Designing a minibinder against a Nocardioides S24 peptidase

The target was a peptidase S24 from Nocardioides, possibly one domain of a larger protein. Its site combined strands carrying tryptophans and aliphatic side chains with arginine-rich loops and a proline-rich tail. All structures and binding outcomes described here were computed, and none was measured.

Target sequence: MHSEREGHPGVDSGVGSGVGSRVRRRWGWAIVRGRSMEQGLRDGDRLLVRWGASPQIGDVVVARFPDGTLAVKRAAERRTTRTGAPGWWLLSDNPGEGVDSRHRGVVPAEDVLAVARRLVRRCRIRHIPSPASSVAPPV

Starting minibinder, 86 residues: MKRRIIIVKTGGKTYEVEVPEGLSEEEEEILELYKEYAKDVVELAKKEGLMDEGTLVVTLDDDFEIIDLILYDKNGNPYKLKLEED

Each round edited the running best, initially the starting design, and was compared with it.

Round one, Leu33Glu and Leu44Ala in the binder's helix, was predicted to be neutral. Glu33 kept the leucine's contacts with target Trp27, Gly28 and Trp29, reached Leu48 and formed a salt bridge with Arg25. Ala44 largely withdrew from target Ile125, so gain and loss may have cancelled.

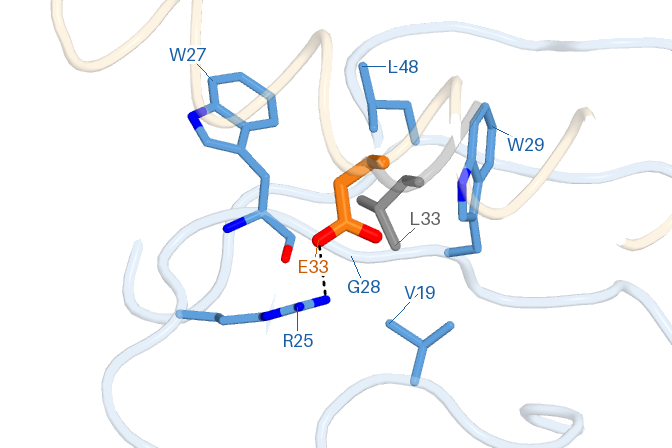
Leu33Glu beside target Arg25, Trp27, Trp29 and Leu48, with the old side chain gray, the new one orange and target residues blue. Each close-up shows one of several predicted models, with close polar atoms joined by dashes; the text follows the consensus of the predictions, so the two can differ.

Glu26Leu with Leu83Arg came out behind in the prediction, and the pose shifted. The helix lost its salt bridge to target Arg50, while Arg83, on the binder's last strand, lost target Cys123 and remained against Arg121. Both edits made the binder more positive, which probably suited this basic surface poorly.

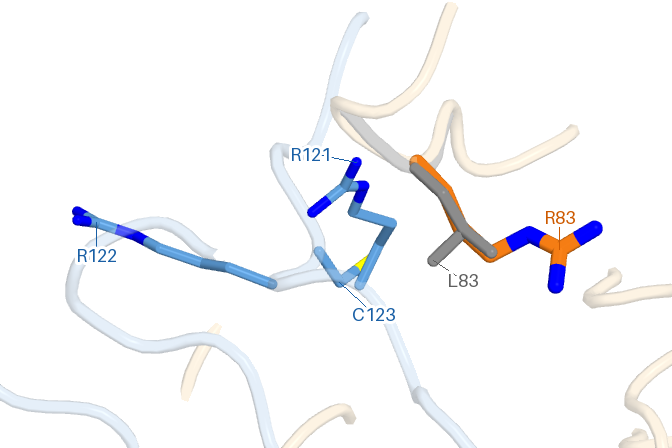
Leu83Arg near target Arg121, Arg122 and Cys123.

The helix edits Asp40Glu, Lys47Tyr and Glu48Val were predicted to be harmless. The longer acid preserved the salt bridge to target Arg46, Val48 settled against target Ile125, and position 47 still had no steady partner. The pose moved, costing binder Lys82 its backbone hydrogen bond to target Arg124.

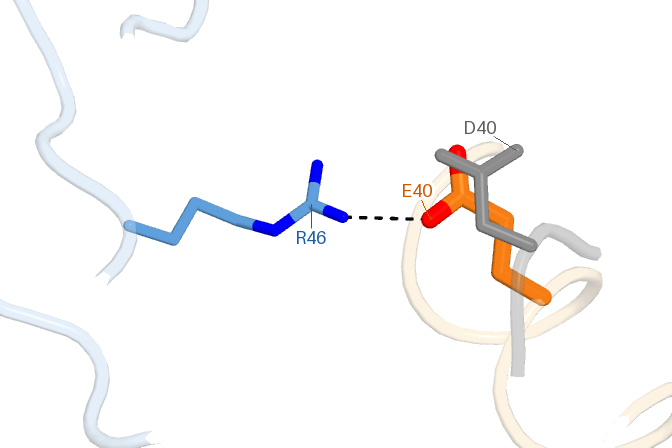
Asp40Glu facing target Arg46.

Leu50Lys, Glu65Lys and Leu69Ile left predicted binding about level. Lys50 still lay against target Ile125, and Ile69 gave up only a marginal contact with target Cys123. The charge reversal at loop position 65 removed a salt bridge to target Arg118, which was apparently dispensable.

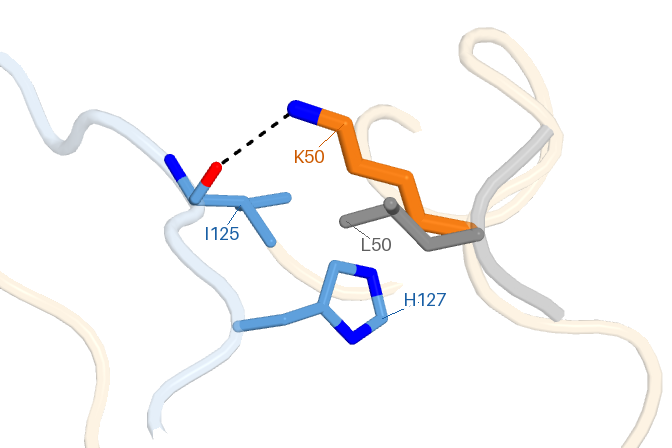
Leu50Lys near target Ile125 and His127.

With Glu26Ile and Tyr34Gln, the design was far less likely to bind, by the model, and could not be placed reliably. Glu26 had paired with target Arg50, and Tyr34 had covered target Trp29 and Val120. Losing either the charge or the aromatic ring could have been responsible.

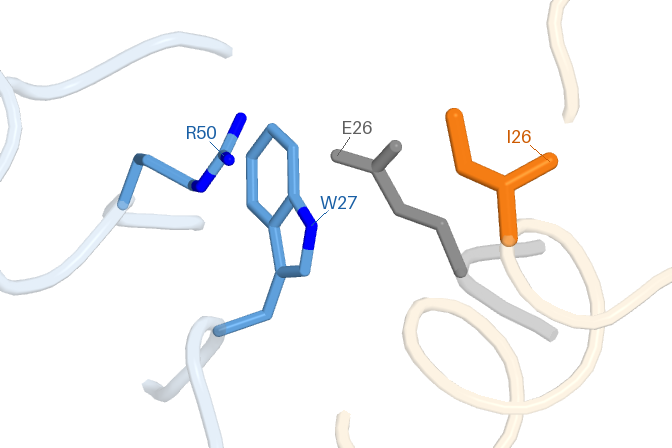
Glu26Ile near target Trp27 and Arg50, with the variant laid onto the earlier pose.

Round six combined Ile30Tyr, Tyr34Met and Tyr37Trp and fell far behind in the prediction, again without a dependable pose. The original residues had formed a helix face against target Trp27, Trp29, Arg46 and Val120. Enlarging two while removing the ring between them plausibly spoiled the fit.

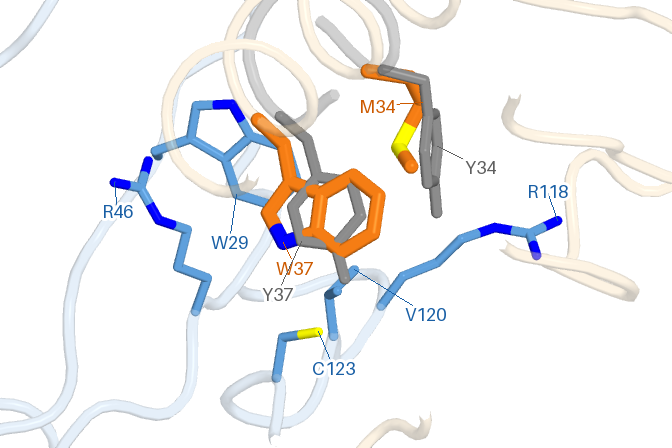
Tyr37Trp and Tyr34Met among target Trp29, Arg46 and Val120.

Lys9Trp with Glu29Leu was predicted to be strongly deleterious, and the binder adopted a different pose. Lys9 had hydrogen-bonded to the target backbone at Pro138 and Val139, whereas Trp9 found no lasting partner. Leu29 exchanged contacts with target Arg25 and Arg26 for Trp29 and Leu48, perhaps drawing the helix out of position.

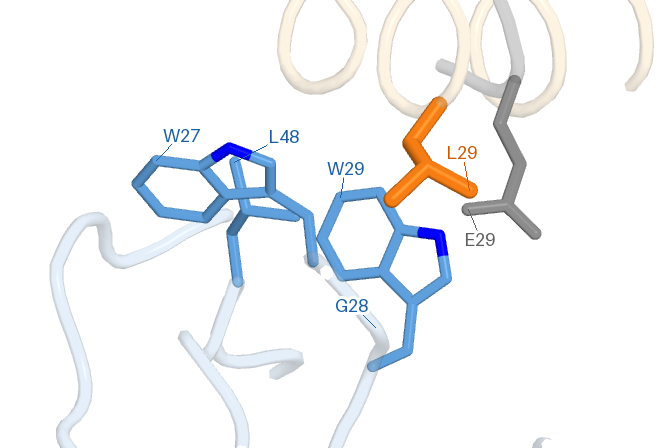
Glu29Leu near target Trp27, Trp29 and Leu48, with the old binder laid onto the new pose.

Glu18Val, Tyr37Phe and Leu81Val made no appreciable difference to the prediction, although the pose shifted. Phe37 retained target Trp29, Arg46 and Val120 and added Cys123, suggesting that the hydroxyl was unnecessary. Val81 released target Ile125, which binder Leu71 took up, and Val18 lost only a faint contact with target Val135.

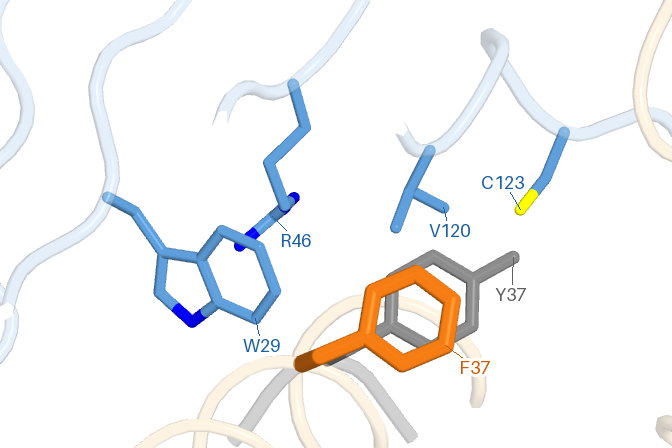
Tyr37Phe against target Trp29, Arg46, Val120 and Cys123.

The design carrying Leu33Tyr, Glu65Trp and Glu85Ile was predicted to bind much worse, with no trustworthy pose. It put a bulky ring where leucine had fitted against target Trp27 to Trp29, and removed acids beside target Arg118 and Arg42. Since Glu65 had already been replaced without apparent cost, losing its salt bridge seemed an insufficient explanation.

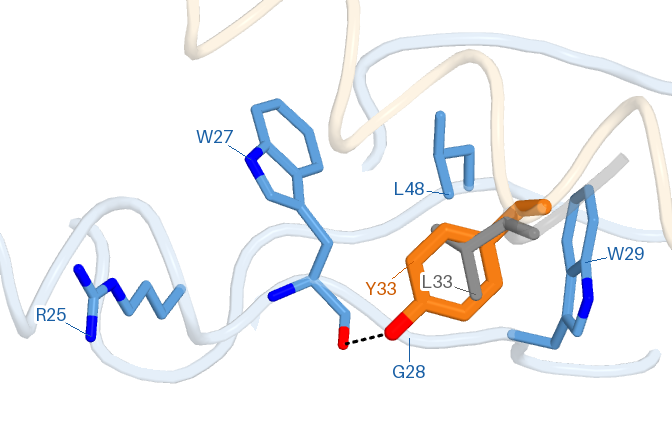
Leu33Tyr near target Arg25, Trp27, Gly28 and Trp29.

In round ten, Lys9Tyr and Lys47Glu were predicted to be harmless. Tyr9 abandoned the target's tail, Glu47 remained unpartnered, and the pose shifted. The lysine's hydrogen bonds therefore looked expendable, pointing tentatively to Glu29Leu in round seven, although tryptophan might behave differently from tyrosine.

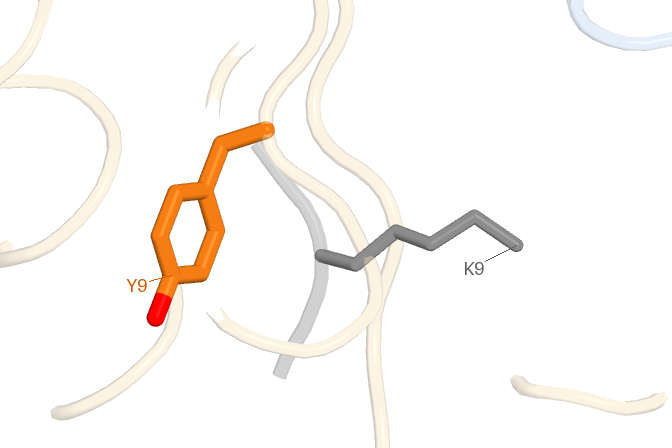
Lys9Tyr, with the old binder laid onto the new pose and no target residue close enough to draw.

Ile5Leu, Tyr34Lys and Glu84Arg together were predicted to be harmful. In a shifted pose, Leu5 left target Val135, and Lys34 left target Trp29 and Val120. Arg84 lost the salt bridge to target Arg122, and its backbone bond moved to Arg124, bringing it near the like charge of Arg126. Repulsion and lost packing were both plausible causes.

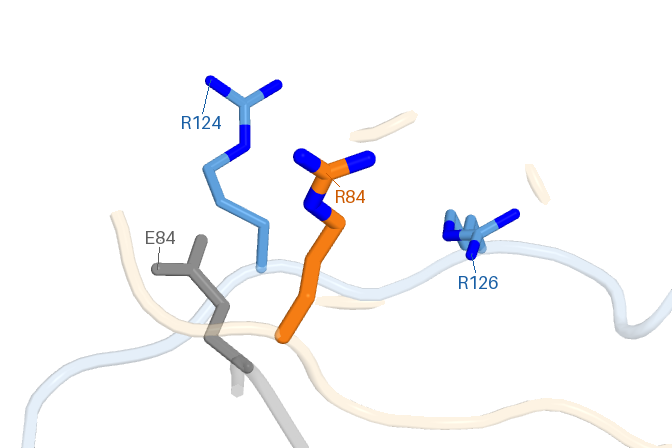
Glu84Arg near target Arg124 and Arg126, with the old binder laid onto the new pose.

Leu33Tyr, now paired with Lys82Phe, made binding less likely, by the model. Tyr33 kept the leucine's contacts and added a hydrogen bond to the backbone of target Trp27, while Phe82 preserved the backbone bond to target Arg124. These contacts did not explain the decline, though both designs containing Tyr33 had fallen behind.

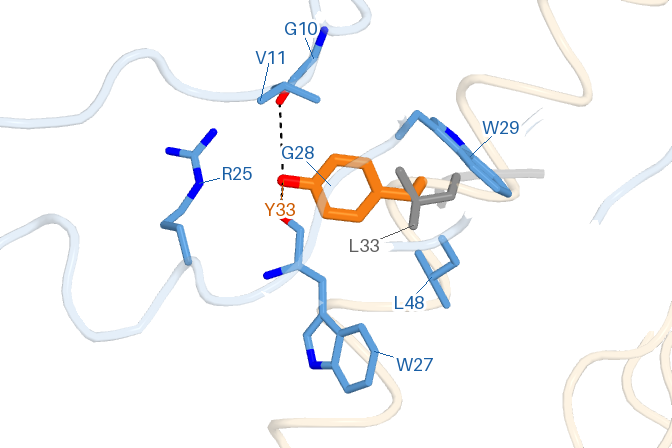
Leu33Tyr beside target Trp27, Gly28, Trp29 and Leu48.

Tyr15Ile and Leu81Gly finished even in the prediction. Ile15 lost target Pro138, and Gly81 surrendered most of the leucine's contact with target Cys123 and Ile125. Binder Val41 and Leu71 took over those two residues, possibly compensating.

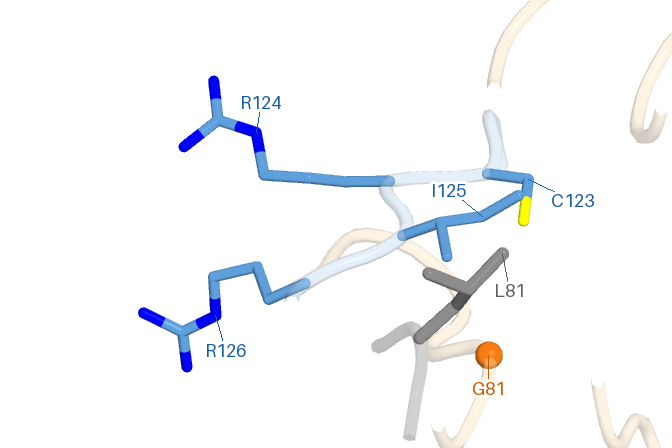
Leu81Gly alongside target Cys123 to Arg126.

Leu33Pro, Glu36Asp and Asp62Glu came out ahead in the prediction, and all were carried into a new running best. Pro33 reached target Leu48 while keeping the contacts with Trp27 to Trp29, including the backbone hydrogen bond. Asp36 lost the salt bridge to target Arg25, and position 62 stayed unengaged. Proline's compact ring may have nested well among the tryptophans, but its effect was not isolated, and Glu33 had also reached Leu48 without a net gain.

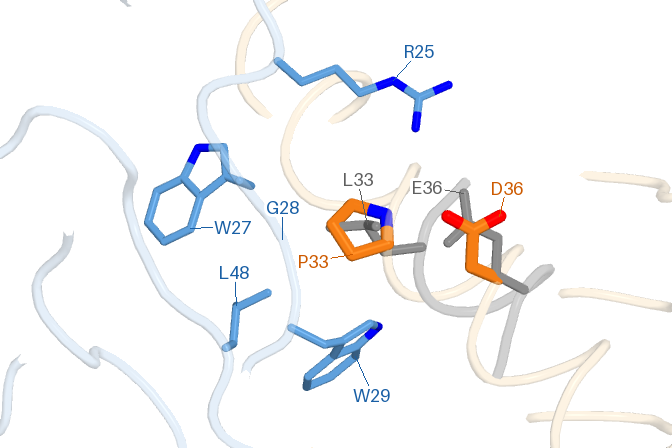
Leu33Pro and Glu36Asp near target Arg25, Trp27, Trp29 and Leu48.

On this background, Leu44Tyr and Leu69Ile were predicted to be neutral and were not retained. Tyr44 stayed against target Ile125 and added a hydrogen bond to its backbone, while position 69 still only grazed target Cys123. Having also accepted alanine, position 44 appeared permissive.

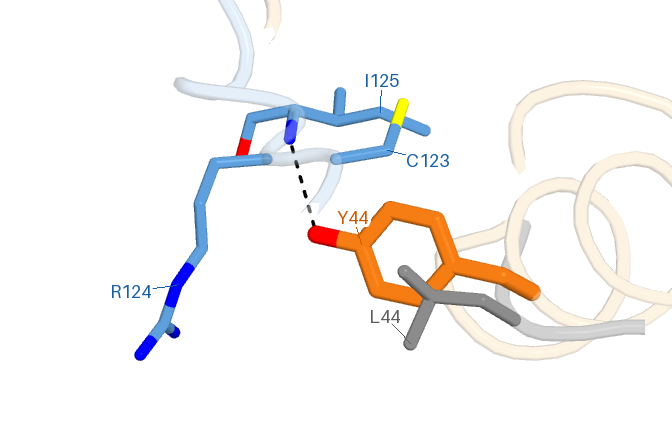
Leu44Tyr beside target Cys123, Arg124 and Ile125.

With Leu81Ala and Lys82Glu, the design was predicted to bind better and became the running best. Ala81 kept target Cys123 but released Ile125. Glu82 retained its backbone bond to target Arg124 and gained a salt bridge with Arg126, and strand pairing extended to binder Pro78 and target Ile128. Earlier designs with a smaller residue 81 had been neutral, so the charge reversal was the likelier, though unproven, cause.

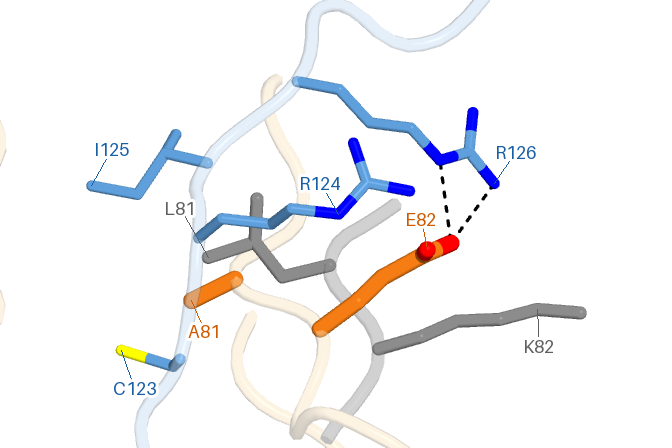
Lys82Glu and Leu81Ala along target Cys123 to Arg126.

This last design was the best overall, carrying Leu33Pro, Glu36Asp, Asp62Glu, Leu81Ala and Lys82Glu. It was predicted to bind far better than the starting design, with a confidently modelled interface.

Final sequence: MKRRIIIVKTGGKTYEVEVPEGLSEEEEEILEPYKDYAKDVVELAKKEGLMDEGTLVVTLDEDFEIIDLILYDKNGNPYKAELEED

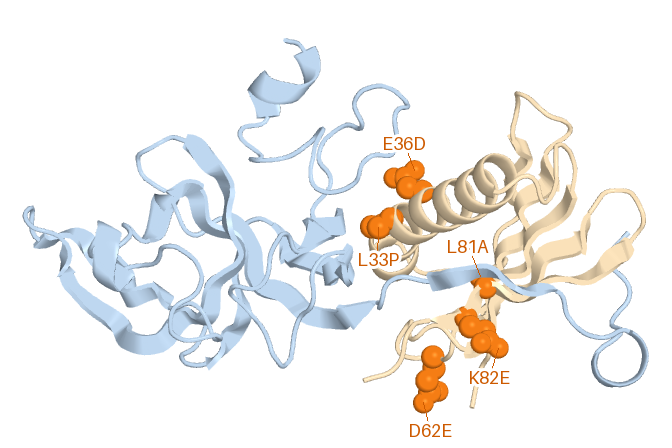
The whole final complex, with the target pale blue, the binder pale orange and side chains differing from the start as orange spheres.

The predictions favored a binder with two main contact surfaces. One was a helix face against target Trp27, Trp29, Leu48 and Val120, with isoleucine at binder position 30, a compact proline at 33, tyrosine at 34, and tyrosine or phenylalanine at 37. The other was a strand, binder residues 78 to 84, paired with target Arg122 to Ile128, with glutamate at 82 facing Arg126 and leucine at 83 against Val120 and Cys123. Acids at binder positions 32, 36, 40 and 86 met surrounding arginines, while positions 44, 47 and 81 tolerated varied side chains.

The changes to avoid, by these predictions, were tyrosine at binder position 33, loss of the ring at 34, hydrophobic replacements for Glu26 or Glu29, and arginine at 83 or 84. Each appeared only alongside other edits, so their individual costs remained uncertain.